Student: The target is the bacterial transcription elongation factor GreA, from Pseudomonadota: MIDVTKMPNNGRVIFGATVTVLNLDSDEEQTYRIVGDDEADFKQNLISVNSPIARGLIGKEEDDVVVIKTPGGEVEFEVIKVEYL

The starting design is a helical minibinder of 91 residues: SLYYVIYLTRRFFKFILDNRDRIEEENRRFLQAAYENFEENAGEYRSPNEFIGFLFDFVIEARARGEEALYELAEEAYDEFMRAYREFLRQ

Predicted starting complex, target first:
């Protein structure tokens, strides 16, 4: 079990991280927390680690640009900030 | 089985598509693209959680597009999908 509040923040997206991304197609920022399937709730921006968006973000670092295949198509995201809250 | 989850996913999209007149044309194209993505790739999914994750992200994307009618339809479809799926699991 990972407790991100006990880890030094090196800017890497891991399970439990809170990630702010910029959607480079729409120019909008979005913030998600990556959680397990049983805690996922889109109304609270808690995304499952198994969702396409979360799977594309895991392992990335602040300032990375990543292309993720989402339901609507491929989207470019820039990782703006990673927090371990 | 995965057949029932695929059926529920089709029902999810059919509900929104049946109401597409409430949605702006740009977002109708988004909806159509997501539905085609599902139909093209459903055979490669190996668990119910992969369908759930796909639909979850669809709702997130629908919200991000900023059209209230699209998000309301997506949220309602998701809630009904999860209700039916949870009921199936109880059997």
């Amino acid at each position: 079990m990972i407790d991100v509040t006990k880890m030094p923040n090196n800017g890497r997206v891991i399970f439990g991280a809170t990630v702010t991304v910029l959607n480079l197609d729409s120019d909008e920022e979005q913030t998600y927390r990556i959680v397990g399937d049983d805690e996922a709730d889109f109304k609270q921006n808690l995304i499952s680690v198994n969702s396409p968006i979360a799977r594309g973000l895991i392992g990335k670092e602040e300032d990375d640009v990543v292309v993720i295949k989402t339901p609507g198509g491929e989207v470019e995201f820039e990782v703006i900030k990673v927090e371990y809250l | 089985s995965l057949y029932y989850v695929i059926y529920l996913t089709r029902r999810f999209f059919k509900f929104i598509l049946d109401n597409r007149d409430r949605i702006e044309e740009e977002n109708r194209r988004f909806l159509q693209a997501a539905y085609e993505n599902f139909e093209e790739n459903a055979g490669e999914y190996r668990s119910p959680n992969e369908f759930i994750g796909f639909l979850f992200d669809f709702v997130i994307e629908a919200r991000a597009r900023g059209e209230e009618a699209l998000y309301e339809l997506a949220e309602e479809a998701y809630d009904e999908f999860m209700r039916a799926y949870r009921e199936f699991l109880r059997q």

Where does it sit?

Tutor: Its third helix lies across GreA's S51, P52 and I53, between a target loop bearing F42 and K43 and another bearing P71 and G72. Helices 2 and 4 flank it. All structures and outcomes here are computed, with no experimental confirmation.

Student: Each trial is compared with the reference, the best design so far. Does Y78M help, hurt, or do neither?

Tutor: It is predicted to help greatly, and becomes the reference. In helix 4, methionine rests against GreA's F42 as tyrosine did. The binder's D79 gains a salt bridge to target K43, while helix 3 loses some packing, so the contacts don't readily explain so large a gain.

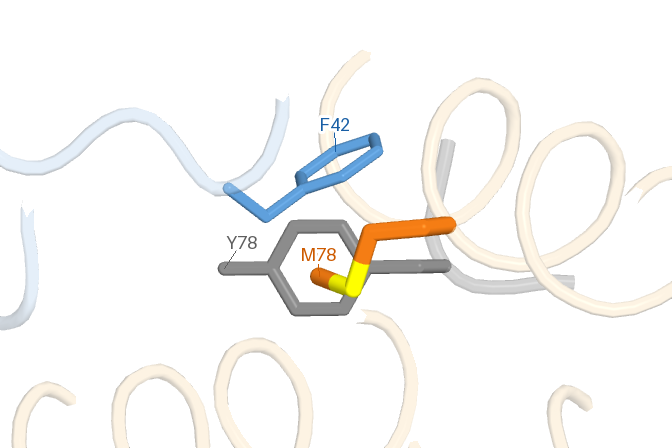
Y78M beside target F42, with the old side chain gray, the new one orange and target residues blue. These views use one predicted model apiece and draw its polar contacts as dashes; only those that persist from model to model count as bonds in the text.

Student: Is the effect of A33V, F54L and F56M on predicted affinity positive, negative, or null?

Tutor: Strongly negative, as modelled. In the reference, F54 lies against GreA's P52 and P71, and F56 against its A40, D41 and F42, while A33 grazes the target. The variant cannot be placed reliably, and no single substitution can be blamed.

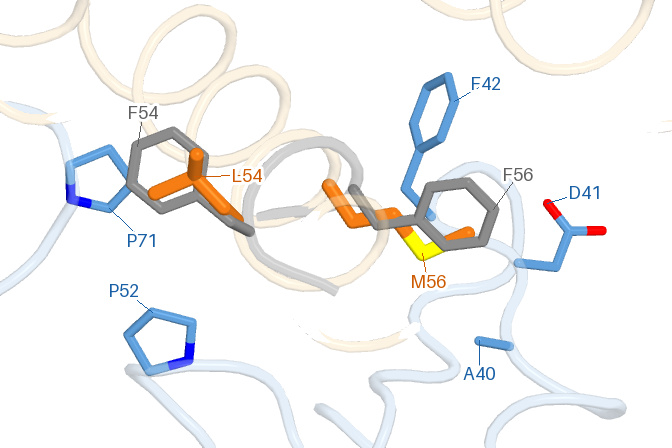
F56M and F54L with target A40, D41, F42, P52 and P71.

Student: Assess whether G53A with F56A damages binding.

Tutor: It doesn't; predicted binding improves, and both are carried forward. In helix 3, A53 nestles against GreA's N50 and S51, where glycine offered little, while A56 gives up most of phenylalanine's contact. The binder's D57 gains packing with target S51 and P52, and I60 with target Y32. The helix may seat more closely, though the credit can't be divided.

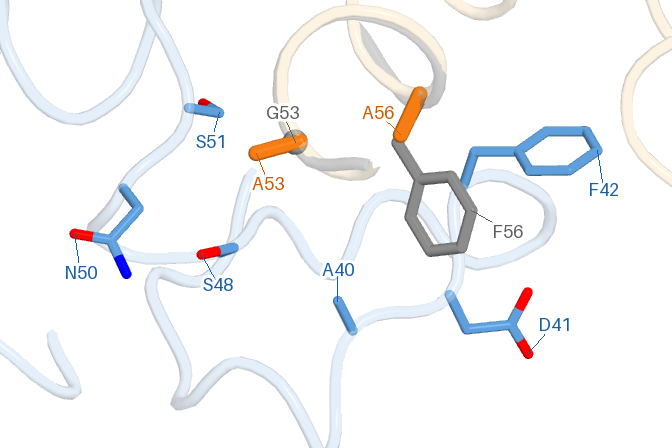
G53A and F56A with target A40, D41, F42, N50 and S51.

Student: Is weaker binding than the reference predicted for F30W, D57E and E75M?

Tutor: Yes, much weaker binding is predicted. W30 still meets GreA's G72, but E57 loses aspartate's hydrogen bond to target S51, and M75 cannot keep the salt bridge to target K43. The binder's E61 also lets go of target T70.

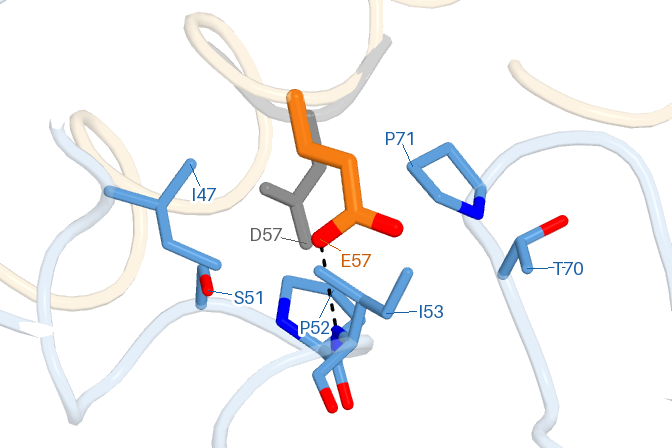
D57E among target S51, P52, I53, T70 and P71.

Student: Summarise the binding consequence of A34G with D57E.

Tutor: Greatly reduced binding is predicted. Glycine removes the helix 2 methyl group that leaned on GreA's P71, and E57 again misses target S51. A new salt bridge from binder E40 to target K69 evidently doesn't compensate.

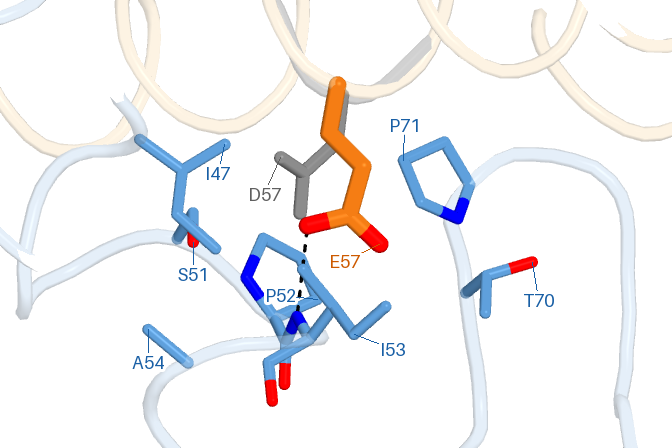
D57E near target S51, P52, I53, A54 and P71.

Student: How do you rate D57Y, R63V and Y71W: helpful, harmful, or neutral?

Tutor: Very harmful, by prediction, with no trustworthy bound arrangement. In the reference, D57 hydrogen-bonds to GreA's S51 and I53 backbone, and R63 to its N45 and F42 backbone, while Y71 touches its F42. Valine cannot supply arginine's bonds, and tyrosine may be too bulky at 57.

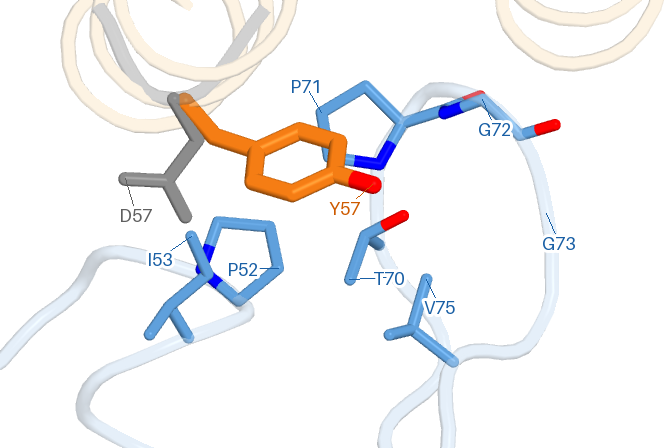
D57Y laid onto the earlier design's pose, near target P52, I53, T70 and P71.

Student: Is the effect of D57L alone positive, negative, or null?

Tutor: Sharply negative in the prediction, and no dependable complex emerges. Leucine resembles aspartate in shape, but its side chain cannot accept hydrogen bonds from GreA's S51 or I53 backbone. That suggests this position needs polarity as well as fit.

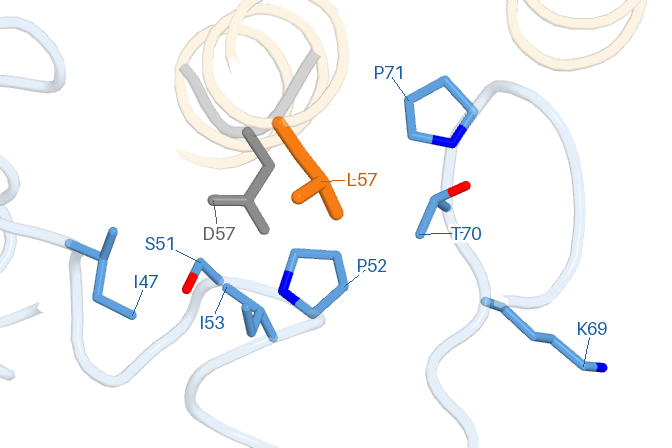
D57L with target S51, P52, I53 and P71.

Student: Does D57E with E75N damage binding?

Tutor: It does; modelled binding suffers badly. N75 loses the salt bridge to GreA's K43. E57 keeps the bond to the target's I53 backbone but once more loses its S51, so glutamate's extra carbon probably carries the right charge too far.

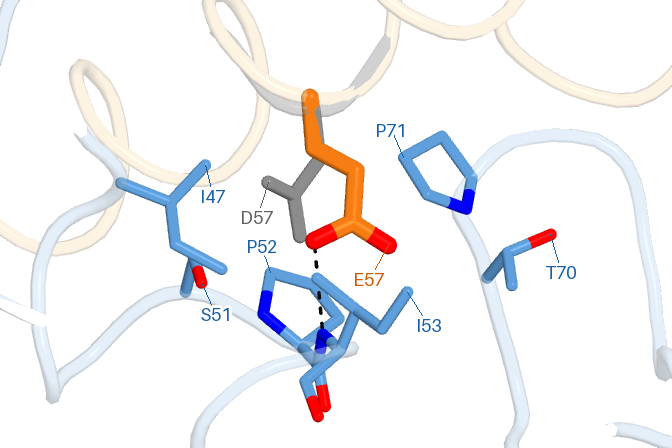
D57E beside target I47, S51, P52, I53 and P71.

Student: Is I60L with E61H expected to bind less well than the reference?

Tutor: Yes, far weaker binding is expected, and the variant's placement is uncertain. In the reference, I60 sits against GreA's Y32 and F42, while E61 hydrogen-bonds to its T70 and G72 backbone. Histidine may be unable to reproduce those bonds.

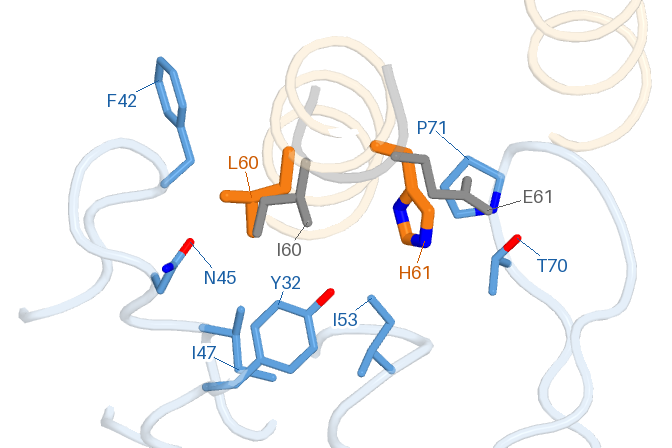
E61H and I60L with target Y32, F42, T70 and P71.

Student: What is the binding consequence of E75G?

Tutor: Essentially unaltered binding is predicted, and the reference stays. Glycine gives up helix 4 contacts with GreA's F42 and K43, including the salt bridge, so these appear dispensable. That points toward D57E in the trials that changed both positions.

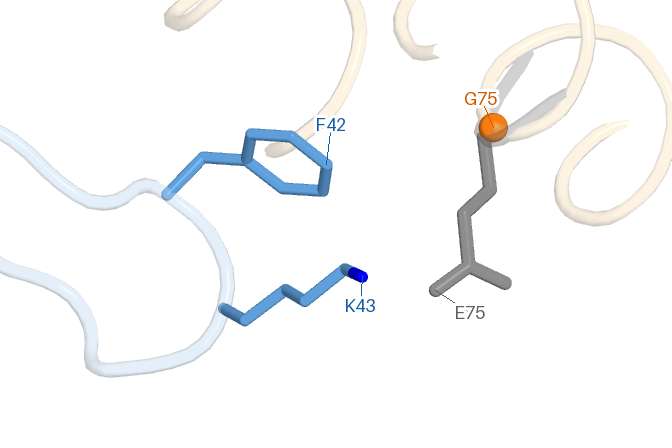
E75G next to target F42 and K43.

Student: Rate I60Y: helps, hurts, or neutral?

Tutor: It hurts predicted binding severely. Tyrosine keeps isoleucine's partners, GreA's Y32 and F42, reaches its N45 and I47, and hydrogen-bonds to the neighbouring target backbone. Those added contacts don't explain the loss, though the ring may be too large for the space.

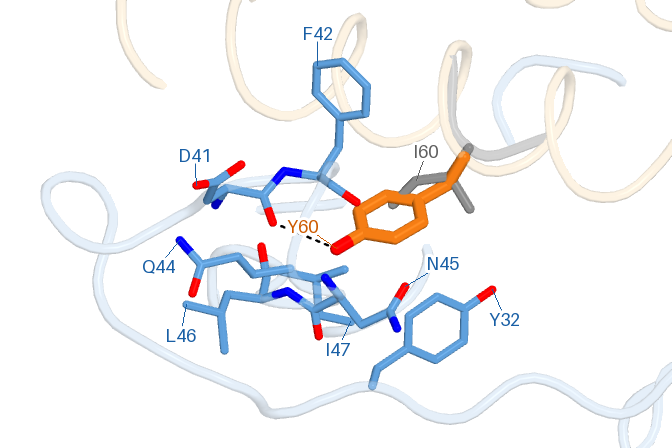
I60Y among target Y32, D41, F42, N45, L46 and I47.

Student: Are N37Q, I60V and E61N together positive, negative, or null for predicted affinity?

Tutor: Heavily negative, as computed, leaving no reliable structure to inspect. In the reference, N37 and E61 grip GreA's T70 to G72 stretch through hydrogen bonds. Lengthening one and shortening the other could spoil that grip, while valine offers less surface at 60.

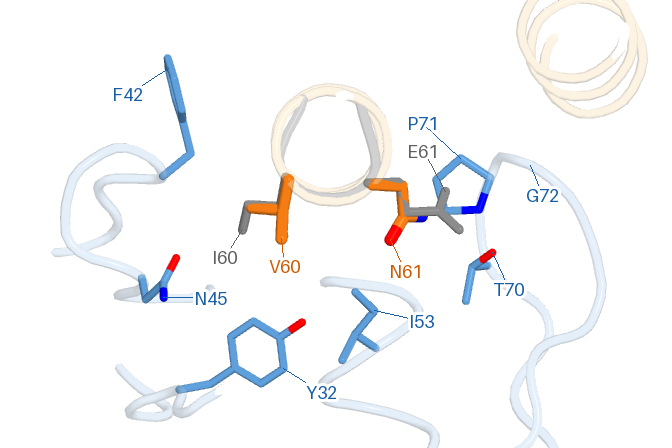
I60V and E61N laid onto the earlier design's pose, near target Y32, F42, T70 and G72.

Student: Assess whether Y71A with E75R damages binding.

Tutor: It does; predicted binding falls steeply. Neither new residue keeps a steady hold on the target. Since position 75 tolerates glycine, removing Y71's ring from GreA's F42 is a plausible cause, but arginine might also repel target K43.

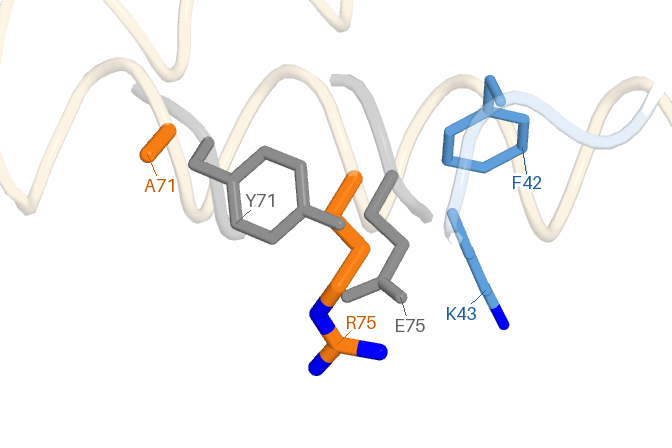
E75R and Y71A beside target F42 and K43.

Student: Is weaker binding expected from A53E with E61D?

Tutor: Yes, far weaker binding is predicted, with no convincing placement. Glutamate may crowd GreA's N50 and S51, where alanine fits, and the shorter D61 may fall short of its T70 and G72. Either could be responsible.

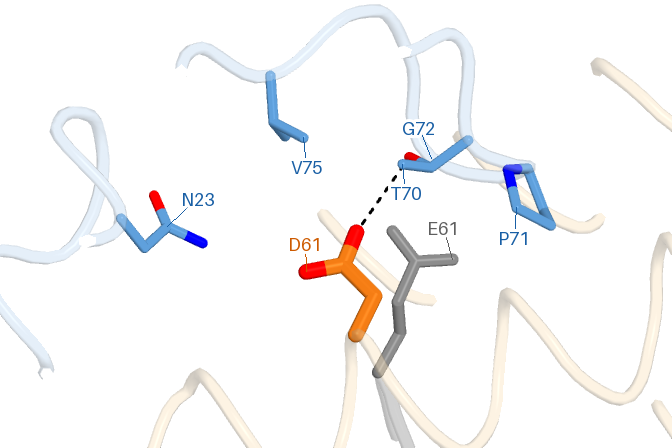
E61D near target T70, P71 and G72.

Student: Summarise what A34S with I60L does to binding.

Tutor: Computed binding is about the same, so neither is adopted. S34 stays against GreA's P71 and adds a hydrogen bond to its backbone, and L60 keeps target Y32 and F42. Leucine thus looks acceptable, making E61H the likelier culprit in the earlier pairing.

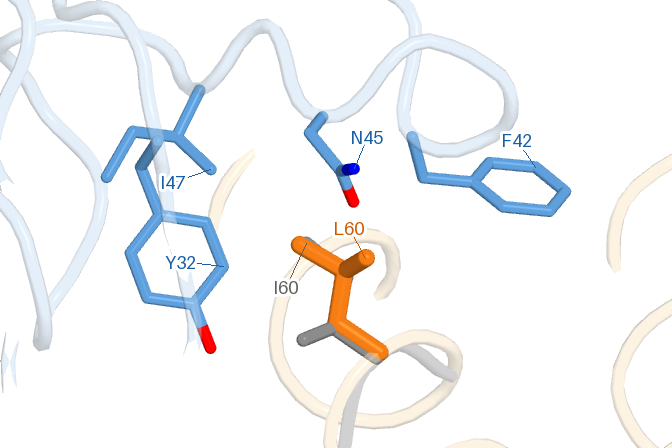
I60L with target Y32, F42, N45 and I47.

Student: Do I60L, A64Q and M78Y help, hurt, or do neither?

Tutor: They help, by prediction, and form the new reference. Where alanine only brushed GreA's Q30, Q64 lies against it and hydrogen-bonds to target Y32. L60 and Y78 keep their predecessors' partners. Glutamine's reach is a tempting explanation, but no trial isolates it.

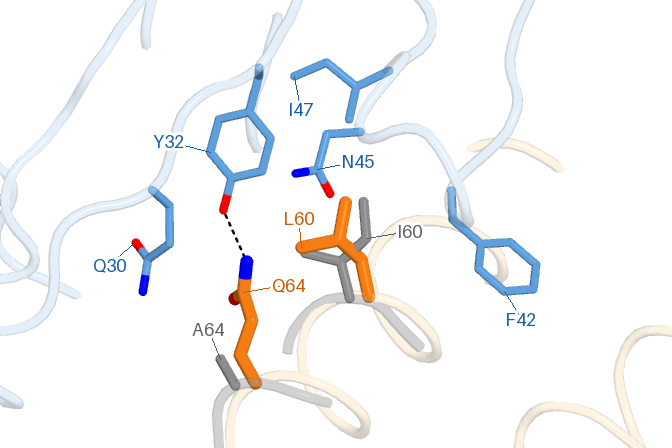
I60L and A64Q with target Q30, Y32 and F42.

Student: Is V59K positive, negative, or null for modelled affinity?

Tutor: Its predicted effect is strongly negative. Valine in helix 3 presses against GreA's F42, which lysine scarcely meets. The binder's Y71 also loses that ring, and E75 loses target K43. A charge probably disrupts this hydrophobic cluster.

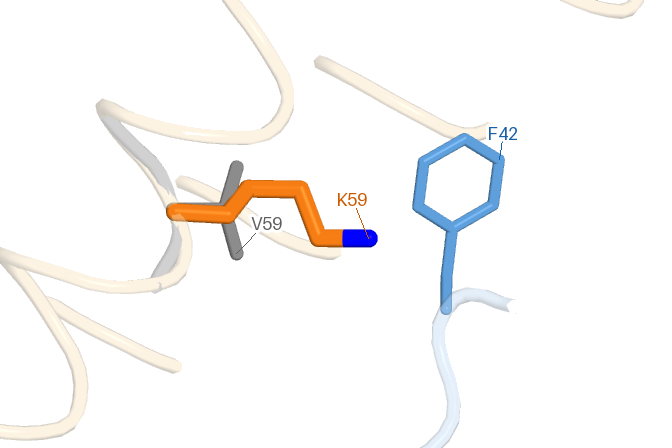
V59K beside target F42.

Student: Which design is best overall?

Tutor: The reference formed by I60L, A64Q and M78Y, which is predicted to bind far better than the start. With tyrosine restored at 78, its net substitutions are G53A, F56A, I60L and A64Q: SLYYVIYLTRRFFKFILDNRDRIEEENRRFLQAAYENFEENAGEYRSPNEFIAFLADFVLEARQRGEEALYELAEEAYDEFMRAYREFLRQ

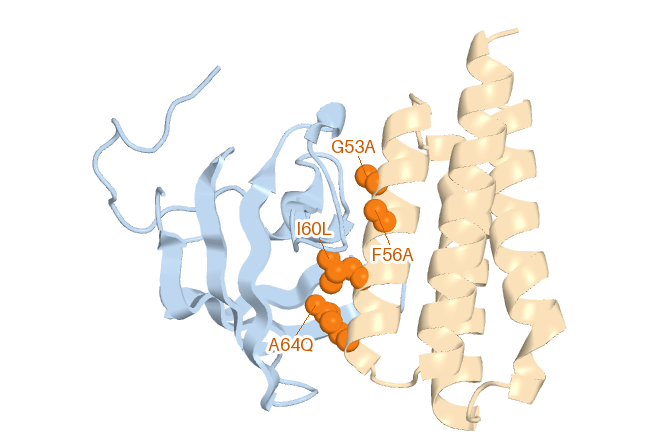
The final complex, with GreA pale blue, the binder pale orange and side chains that differ from the start as orange spheres.

Student: What does this target want from a binder?

Tutor: The predictions favor precisely sized polar groups on helix 3. Aspartate at 57 bonds to GreA's S51 and I53 backbone, and glutamate at 61 to its T70 and G72 backbone. Every variant replacing either fares much worse, although only D57L is tested alone.

Around GreA's F42 and Y32, they favor hydrophobic packing: valine at 59, leucine or isoleucine at 60, and probably tyrosine at 71. Alanines at 53 and 56 and glutamine at 64 belong to improved combinations. Methionine at 78 helps the starting design greatly, yet the best design has tyrosine, so that preference may depend on context. The salt bridge from 75 appears optional.

They disfavor a longer or nonpolar residue at 57, lysine at 59 and tyrosine at 60, even though that ring adds contacts.